# Ranking minibinder variants against a sugar isomerase domain

The target is the SIS domain of the bifunctional phosphoglucose/phosphomannose isomerase from Caldicellulosiruptor bescii.

Target sequence: ISVNVKAEDIDKVVITGLGGSAIGGNLLRVFVLDKCKIPVIVNRDYVLPAYVDSKTLVIASSYSGNTEETLSAYQDAKAKGAKIIAITTGGKLKEFAEKDGFDVITIPSGLQPRAALGYSFIPLLMLFVKLGLIEPVDDQIEE

Starting minibinder sequence: QEEAYEFFFRILMIVFRKSTKAQAREMLELLRQFFAPDEKDDTEDGVQDRAAYRRILREVDRQGLLN

The two are predicted to dock like this:
Amino acid sequence: ISVNVKAEDIDKVVITGLGGSAIGGNLLRVFVLDKCKIPVIVNRDYVLPAYVDSKTLVIASSYSGNTEETLSAYQDAKAKGAKIIAITTGGKLKEFAEKDGFDVITIPSGLQPRAALGYSFIPLLMLFVKLGLIEPVDDQIEE
Amino acid sequence: QEEAYEFFFRILMIVFRKSTKAQAREMLELLRQFFAPDEKDDTEDGVQDRAAYRRILREVDRQGLLN
Repeated sequence: ISVNVKAEDIDKVVITGLGGSAIGGNLLRVFVLDKCKIPVIVNRDYVLPAYVDSKTLVIASSYSGNTEETLSAYQDAKAKGAKIIAITTGGKLKEFAEKDGFDVITIPSGLQPRAALGYSFIPLLMLFVKLGLIEPVDDQIEE
Repeated sequence: QEEAYEFFFRILMIVFRKSTKAQAREMLELLRQFFAPDEKDDTEDGVQDRAAYRRILREVDRQGLLN
């Protein structure tokens, strides 16, 4: 994973998504609660919390890329000046994030739910390790 | 698909070993909600999803991560 966001520039993370993306985000949030020094919040609404600002990393996660709540929250994050990374197979989310110049972690489409959840959770875990927000979980993950 | 699934399972076991028991229980409930929401889903995906959850639960329990 290659990202342009630096941990020194952020003081909070908001993961926004529904369904499997929210479950993947909540798995990550639970896991890092005692390990990551900045707060991690999972957002499911059309709008983001008022505290989202230029020091917030918003991770917009939508498997289809077309989840209306996630697209709305993405636009809200953009309006608030947040740092944005998208995790998606494609759709409008990928199109918008690429056009806006944000990083996109593209995950494979067509997966059964059991594999798709892995692709919602593991990219989040790898991103947190890559940014230095948590310590590496296993040397093999760093590939 | 099986390779991605096995990688996910392996990562989950590492995550569970590094988690408190309270975290492990909460994460298992999240997994149950995703994989086994409908016990009557007899589709191939429904059967495989419930089996995936049960495999995770069985191994977490075997390793003593819930006690």

All structures and binding effects described here are computed predictions, not measurements.

## Design 1

Problem: Is replacing binder phenylalanine 34 with tyrosine predicted to mature affinity?

Solution: No, predicted affinity stays about flat, so the starting design remains the reference, the best so far. Both rings reach from helix 2 to target Gly20, Ile23, Pro113 and Leu117. Tyrosine adds a hydrogen bond to the Pro113 backbone without evident benefit.

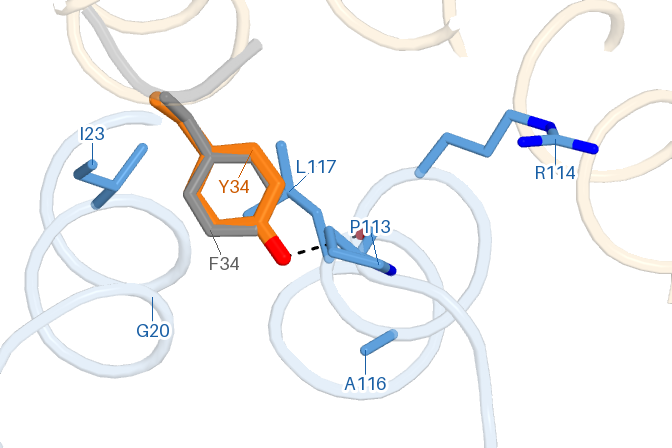
Phenylalanine 34 (gray) to tyrosine (orange), with target residues including Ile23, Pro113 and Leu117 in blue. Only one of the repeated predictions is pictured each time, with dashes for its possible hydrogen bonds; the text counts only contacts that most of the models share.

## Design 2

Problem: Is the replacement of glutamine 1 by phenylalanine likely to harm binding?

Solution: Yes, it is predicted to be harmful, and glutamine stays. The binder's first residue trades contact with target Leu111 for Gln112 and Arg114, suggesting that a ring fits this target loop less well than a flexible amide.

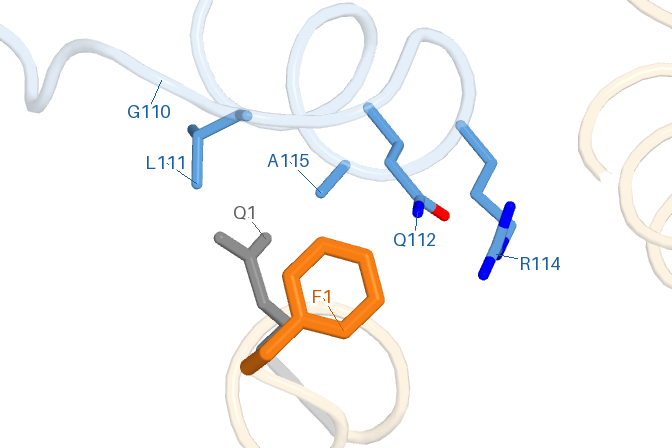
Glutamine 1 to phenylalanine, with target Leu111, Gln112 and Arg114.

## Design 3

Problem: A colleague expects isoleucine 11 to threonine to weaken binding. Do the predictions agree?

Solution: No, predicted binding is comparable, and the reference stands. On binder helix 1, the smaller threonine still meets target Ile122 but no longer reaches Ile141, at no apparent cost.

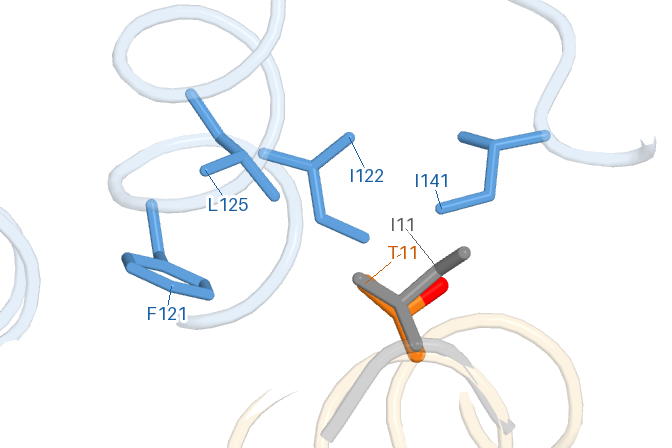
Isoleucine 11 to threonine, with target Ile122 and Ile141.

## Design 4

Problem: Could phenylalanine 35 to leucine cost the binder some grip?

Solution: No, the modelled grip tightens, and this design becomes the reference. Leucine, on helix 2, stays against target Arg114 but gives up Leu117. Meanwhile binder Leu30 gains contact with target Ile23, and binder Asp49 with target Pro113. A smaller hydrophobic side chain may let the surrounding surface settle more snugly.

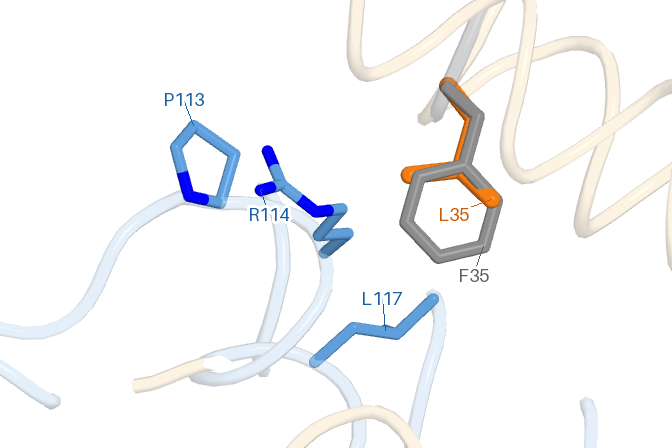
Phenylalanine 35 to leucine, with target Pro113, Arg114 and Leu117.

## Design 5

Problem: Evaluate the effect of leucine 35 to glutamate on affinity.

Solution: Predicted affinity falls sharply, so leucine stays. Although target Arg114 offers an opposite charge, glutamate finds no lasting partner on the target. Leucine's packing against Arg114 disappears, as do the contacts just gained by binder Leu30 and Asp49. The position appears to need a nonpolar side chain.

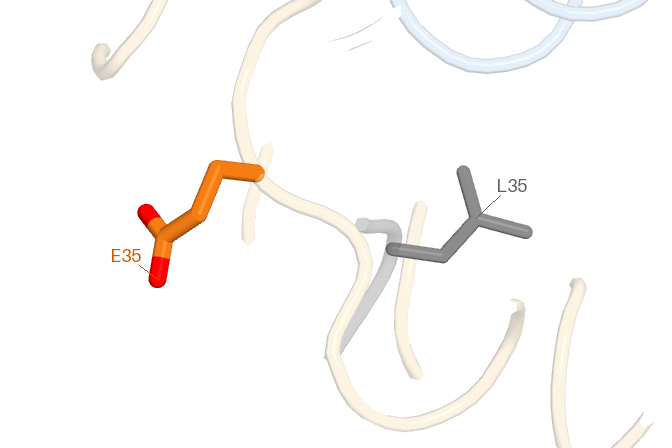
Leucine 35 to glutamate, with the old binder overlaid on the new pose and no target residue near enough to draw.

## Design 6

Problem: Would you keep or drop isoleucine 14 to methionine?

Solution: Either way, predicted binding hardly shifts, and the reference keeps isoleucine. On helix 1, isoleucine touches target Val137 and Asp138, whereas methionine touches only Asp138. This position's contact with Val137 seems dispensable.

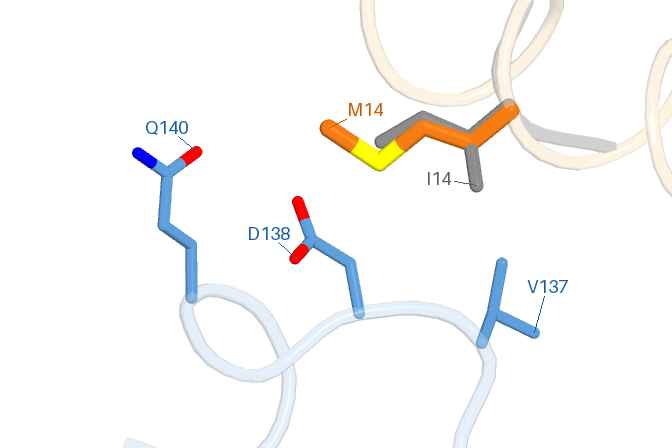
Isoleucine 14 to methionine, with target Val137 and Asp138.

## Design 7

Problem: Would phenylalanine 7 to methionine count as affinity maturation?

Solution: No, computed affinity stays level, and the reference is unchanged. The helix 1 ring rests on target Ile122, while methionine only grazes Tyr119 and Ile122. The ring's packing therefore probably contributes little.

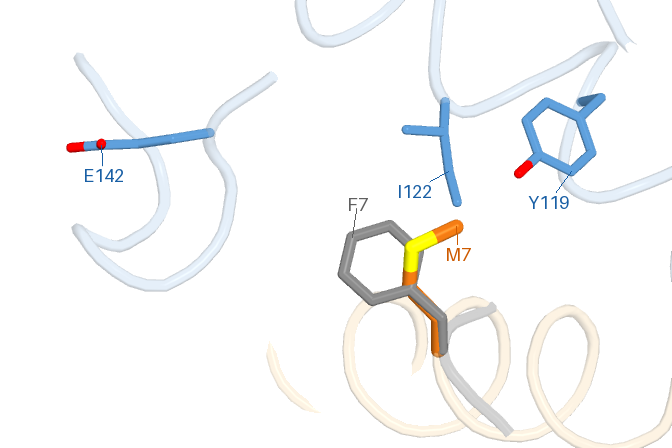
Phenylalanine 7 to methionine, with target Tyr119 and Ile122.

## Design 8

Problem: Is aspartate 49 to glycine likely to harm binding?

Solution: No, it is predicted to help, and this design becomes the reference. Aspartate, on helix 3, touches target Pro113 and forms a salt bridge with Arg114, which glycine merely brushes. Binder Glu2 and Gln48 also lose their polar links to that arginine, and binder Phe8 leaves target Ile122.

In exchange, binder Gln1 and Ala4 gain packing against target Ala115 and Leu111 respectively, and binder Tyr5 hydrogen-bonds to the target's Ala115 backbone. Removing the side chain may seat the binder's N-terminal end better, outweighing the lost salt bridges.

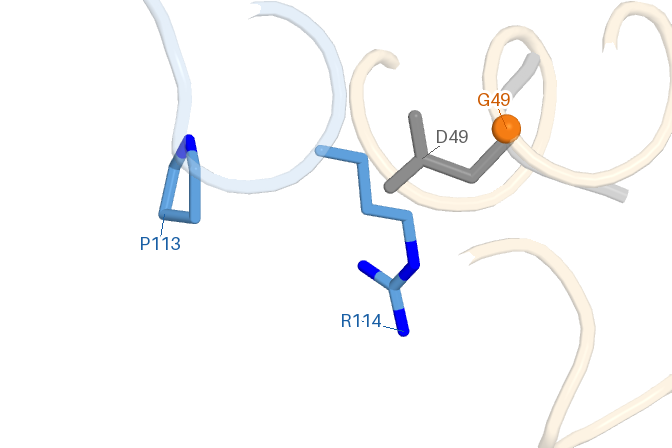
Aspartate 49 to glycine, with target Pro113 and Arg114.

## Design 9

Problem: A colleague thinks phenylalanine 34 to tyrosine will weaken the current reference's binding. Is that so?

Solution: No, predicted binding is again comparable, and phenylalanine stays. Either residue covers target Gly19, Gly20, Ile23, Pro113, Arg114 and Leu117 and hydrogen-bonds to Arg114 through its backbone. Tyrosine's extra bond to the Pro113 backbone may only repay the cost of taking its hydroxyl out of water.

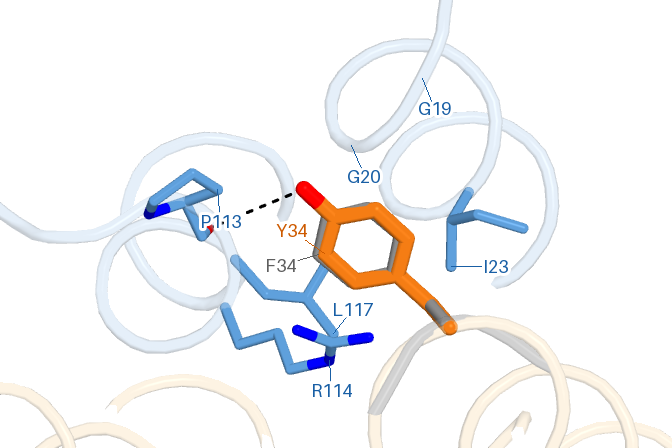
Phenylalanine 34 to tyrosine, with target Gly20, Ile23, Pro113 and Arg114.

## Design 10

Problem: Could isoleucine 11 to threonine loosen the current reference's grip?

Solution: No, the predicted grip tightens, and threonine is carried forward. Here isoleucine touches only target Ile122, while threonine also reaches Ile141. Losing that contact costs nothing evident in design 3, so it is an incomplete explanation. The replacement's value apparently depends on the rest of the binder.

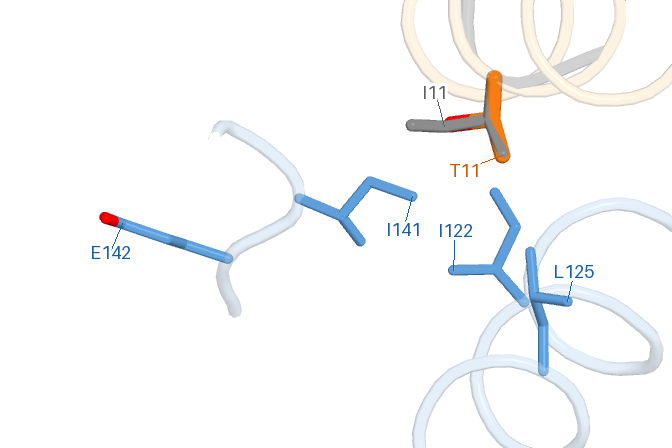
Isoleucine 11 to threonine, with target Ile122, Leu125 and Ile141.

## Design 11

Problem: Evaluate the effect on affinity of returning leucine 35 to phenylalanine.

Solution: Predicted affinity drops greatly, so leucine remains. Both residues touch target Arg114 and Leu117, but the backbone hydrogen bonds from binder positions 34 and 35 to Arg114 vanish. Binder Tyr5 loses its bond to target Ala115, and binder Phe8 leaves target Phe121. New bonds to the arginine from binder Tyr5, Asp45 and Gln48 do not compensate. The bulkier ring probably disturbs the fit around it.

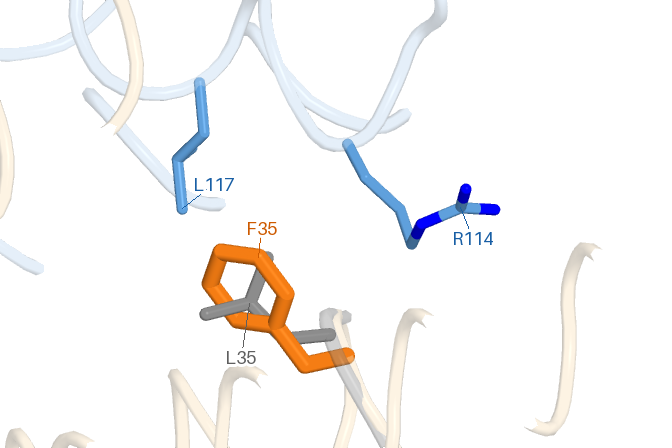
Leucine 35 to phenylalanine, with target Arg114 and Leu117.

## Design 12

Problem: Would you keep or drop glutamine 1 to tyrosine?

Solution: Drop it; predicted binding suffers badly. Glutamine lies against target Leu111 and Gln112 and hydrogen-bonds to the latter's backbone, whereas tyrosine makes no stable contact. Binder Ala4, Tyr5 and Phe8 also lose interactions. As in design 2, an aromatic ring seems ill suited to anchoring this end.

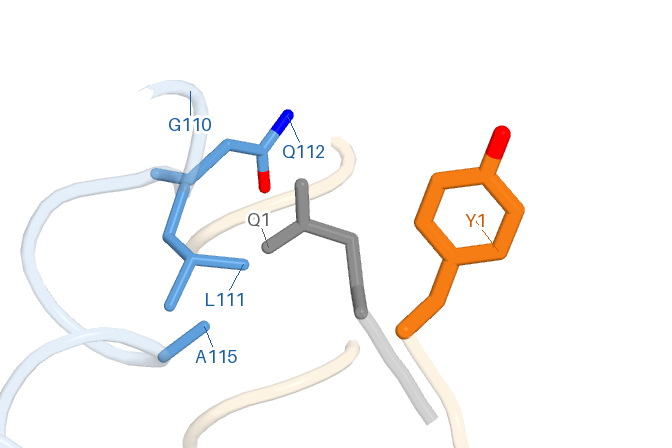
Glutamine 1 to tyrosine, with target Leu111 and Gln112.

## Design 13

Problem: Would glutamine 33 to glutamate be an affinity-maturing replacement?

Solution: No, predicted affinity is essentially flat, and the reference stands. Either side chain on helix 2 only skims target Ile23, so the added charge probably matters little to the interface.

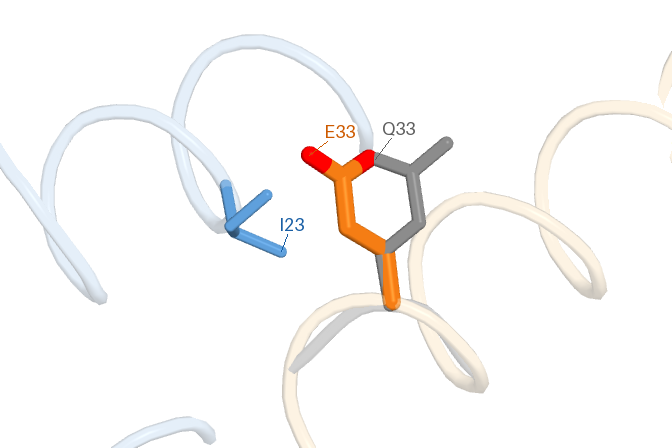
Glutamine 33 to glutamate, with target Ile23.

## Design 14

Problem: Is aspartate 45 to asparagine likely to harm binding?

Solution: Yes, harm is predicted, and aspartate stays. From helix 3, aspartate touches target Gln112 and Arg114, holding the arginine by a salt bridge and a hydrogen bond to its backbone. Asparagine touches only target Pro113, and binder Ala4 and Tyr5 lose contacts, despite some new packing elsewhere. Since the side chains are similar in size, the charge probably matters.

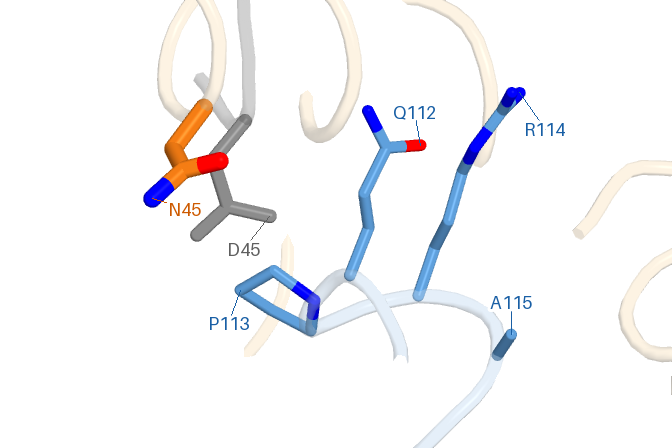
Aspartate 45 to asparagine, with target Gln112, Pro113 and Arg114.

## Design 15

Problem: A colleague expects aspartate 45 to tryptophan to give poorer binding than the reference. Do you agree?

Solution: Yes, predicted binding is far poorer, and the replacement is dropped. Tryptophan lies against target Gln112 and Pro113 but forfeits aspartate's bonds to Arg114, and binder Ala4 and Tyr5 again lose contacts. A new salt bridge from binder Glu2 to the arginine does not rescue it. Bulk may compound the loss of charge.

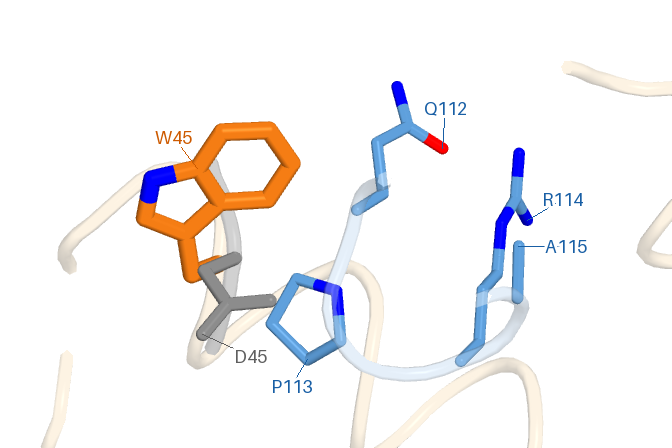
Aspartate 45 to tryptophan, with target Gln112, Pro113 and Arg114.

## Design 16

Problem: Could phenylalanine 8 to tyrosine cost the binder some grip?

Solution: Yes, the modelled grip loosens, so phenylalanine stays. Its ring on helix 1 sits against target Leu117, Gly118 and Phe121. Tyrosine exchanges Phe121 for target Ala115 and hydrogen-bonds to the Arg114 backbone. Satisfying the hydroxyl may draw the ring out of a better hydrophobic fit.

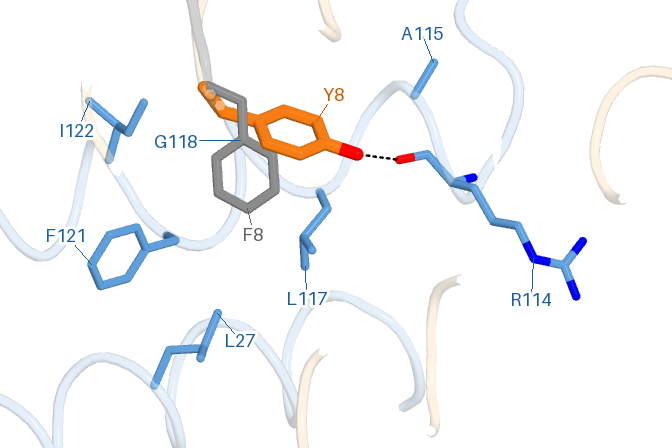
Phenylalanine 8 to tyrosine, with target Arg114, Leu117, Gly118 and Phe121.

## Design 17

Problem: Evaluate the effect of phenylalanine 7 to arginine on affinity.

Solution: Predicted affinity increases, and this design becomes the reference. Packing against target Tyr119 and Ile122 gives way to a hydrogen bond with Tyr119 and a salt bridge with target Glu143. Because methionine makes little difference here, the gain probably comes from arginine reaching polar partners.

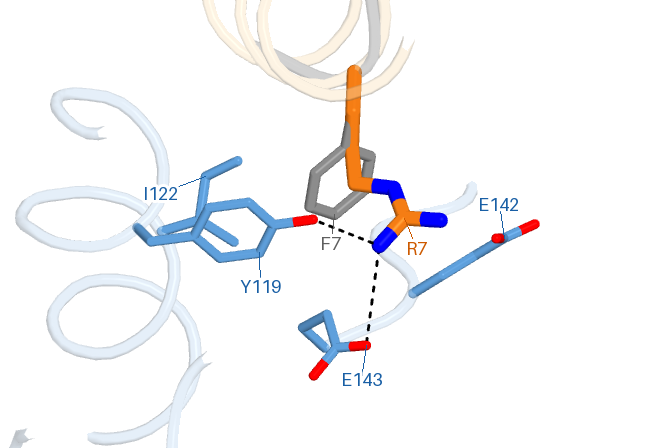
Phenylalanine 7 to arginine, with target Tyr119, Ile122 and Glu143.

## Design 18

Problem: Would you keep or drop lysine 40 to glycine?

Solution: Either way, predicted binding barely moves, and the reference keeps lysine. Neither residue in this binder loop holds a contact with the target. Elsewhere, binder Arg7 gains interactions with target Glu142 and Glu143, while binder Leu35 loses its backbone bond to target Arg114.

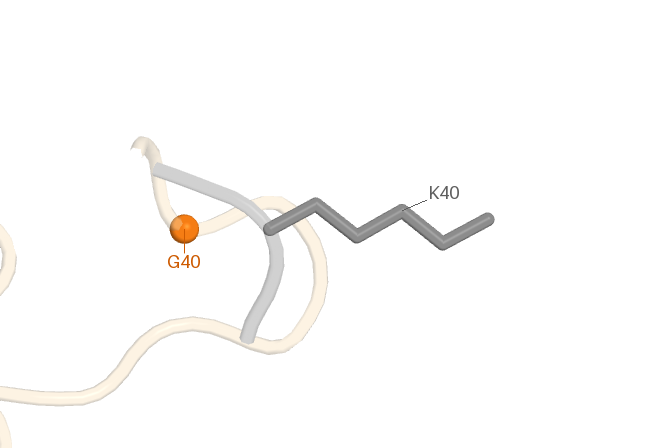
Lysine 40 to glycine, with the old binder overlaid on the new pose and no target residue near enough to draw.

## Design 19

Problem: Would phenylalanine 34 to leucine mature affinity?

Solution: No, it erodes predicted affinity, and phenylalanine stays. Leucine retains target Gly20 and Ile23 but loses Gly19, Pro113, Arg114 and Leu117. Binder Ala4 and Tyr5 also lose contacts, and gains elsewhere fall short. With tyrosine tolerated, this broad patch seems to need an aromatic ring's reach.

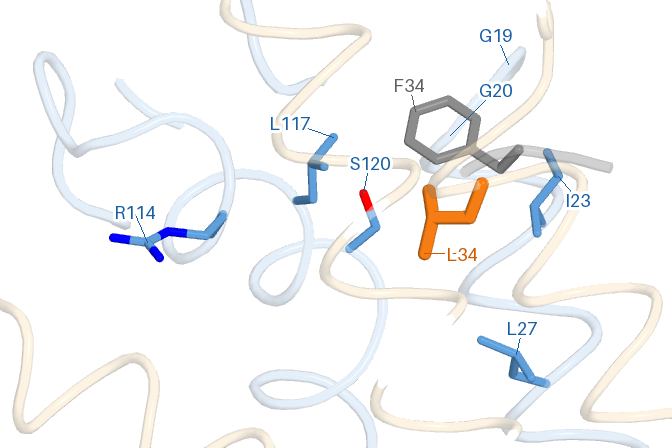
Phenylalanine 34 to leucine, with target Gly20, Ile23, Arg114 and Leu117.

## What the target wants from a binder

The best overall is design 17, combining phenylalanine 7 to arginine, isoleucine 11 to threonine, phenylalanine 35 to leucine and aspartate 49 to glycine. It is predicted to bind far better than the start, with a confidently modelled interface.

Final sequence: QEEAYERFFRTLMIVFRKSTKAQAREMLELLRQFLAPDEKDDTEDGVQGRAAYRRILREVDRQGLLN

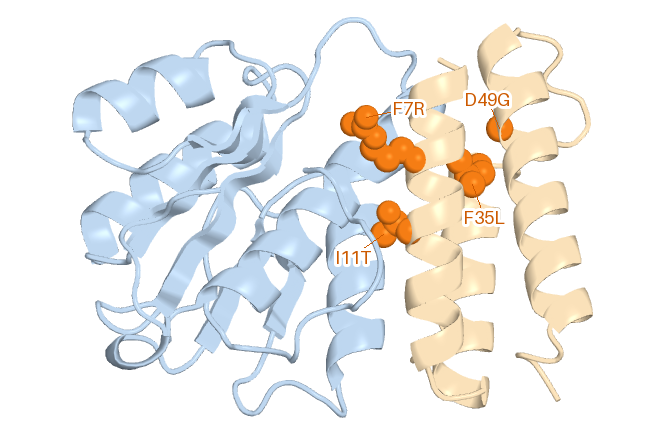
The final complex, with the target pale blue, the binder pale orange and side chains that differ from the start as orange spheres.

The predictions favor a close fit around target Arg114: an aromatic ring at binder position 34, a moderately sized hydrophobic leucine at 35, a negative aspartate at 45 and glycine rather than aspartate at 49. Toward the binder's N-terminus, they favor glutamine at 1, arginine at 7, phenylalanine at 8 and, with Leu35 and Gly49 present, threonine at 11. Binder Val15, Met27, Leu30 and Leu31 supply further hydrophobic packing, though no replacement tests them, and positions 14, 33 and 40 tolerate the replacements tried.

The predictions disfavor aromatic rings at binder position 1, tyrosine at 8, leucine at 34, phenylalanine or glutamate at 35, and loss of the charge at 45. They also caution against adding a hydrogen bond or salt bridge at the expense of the surrounding fit.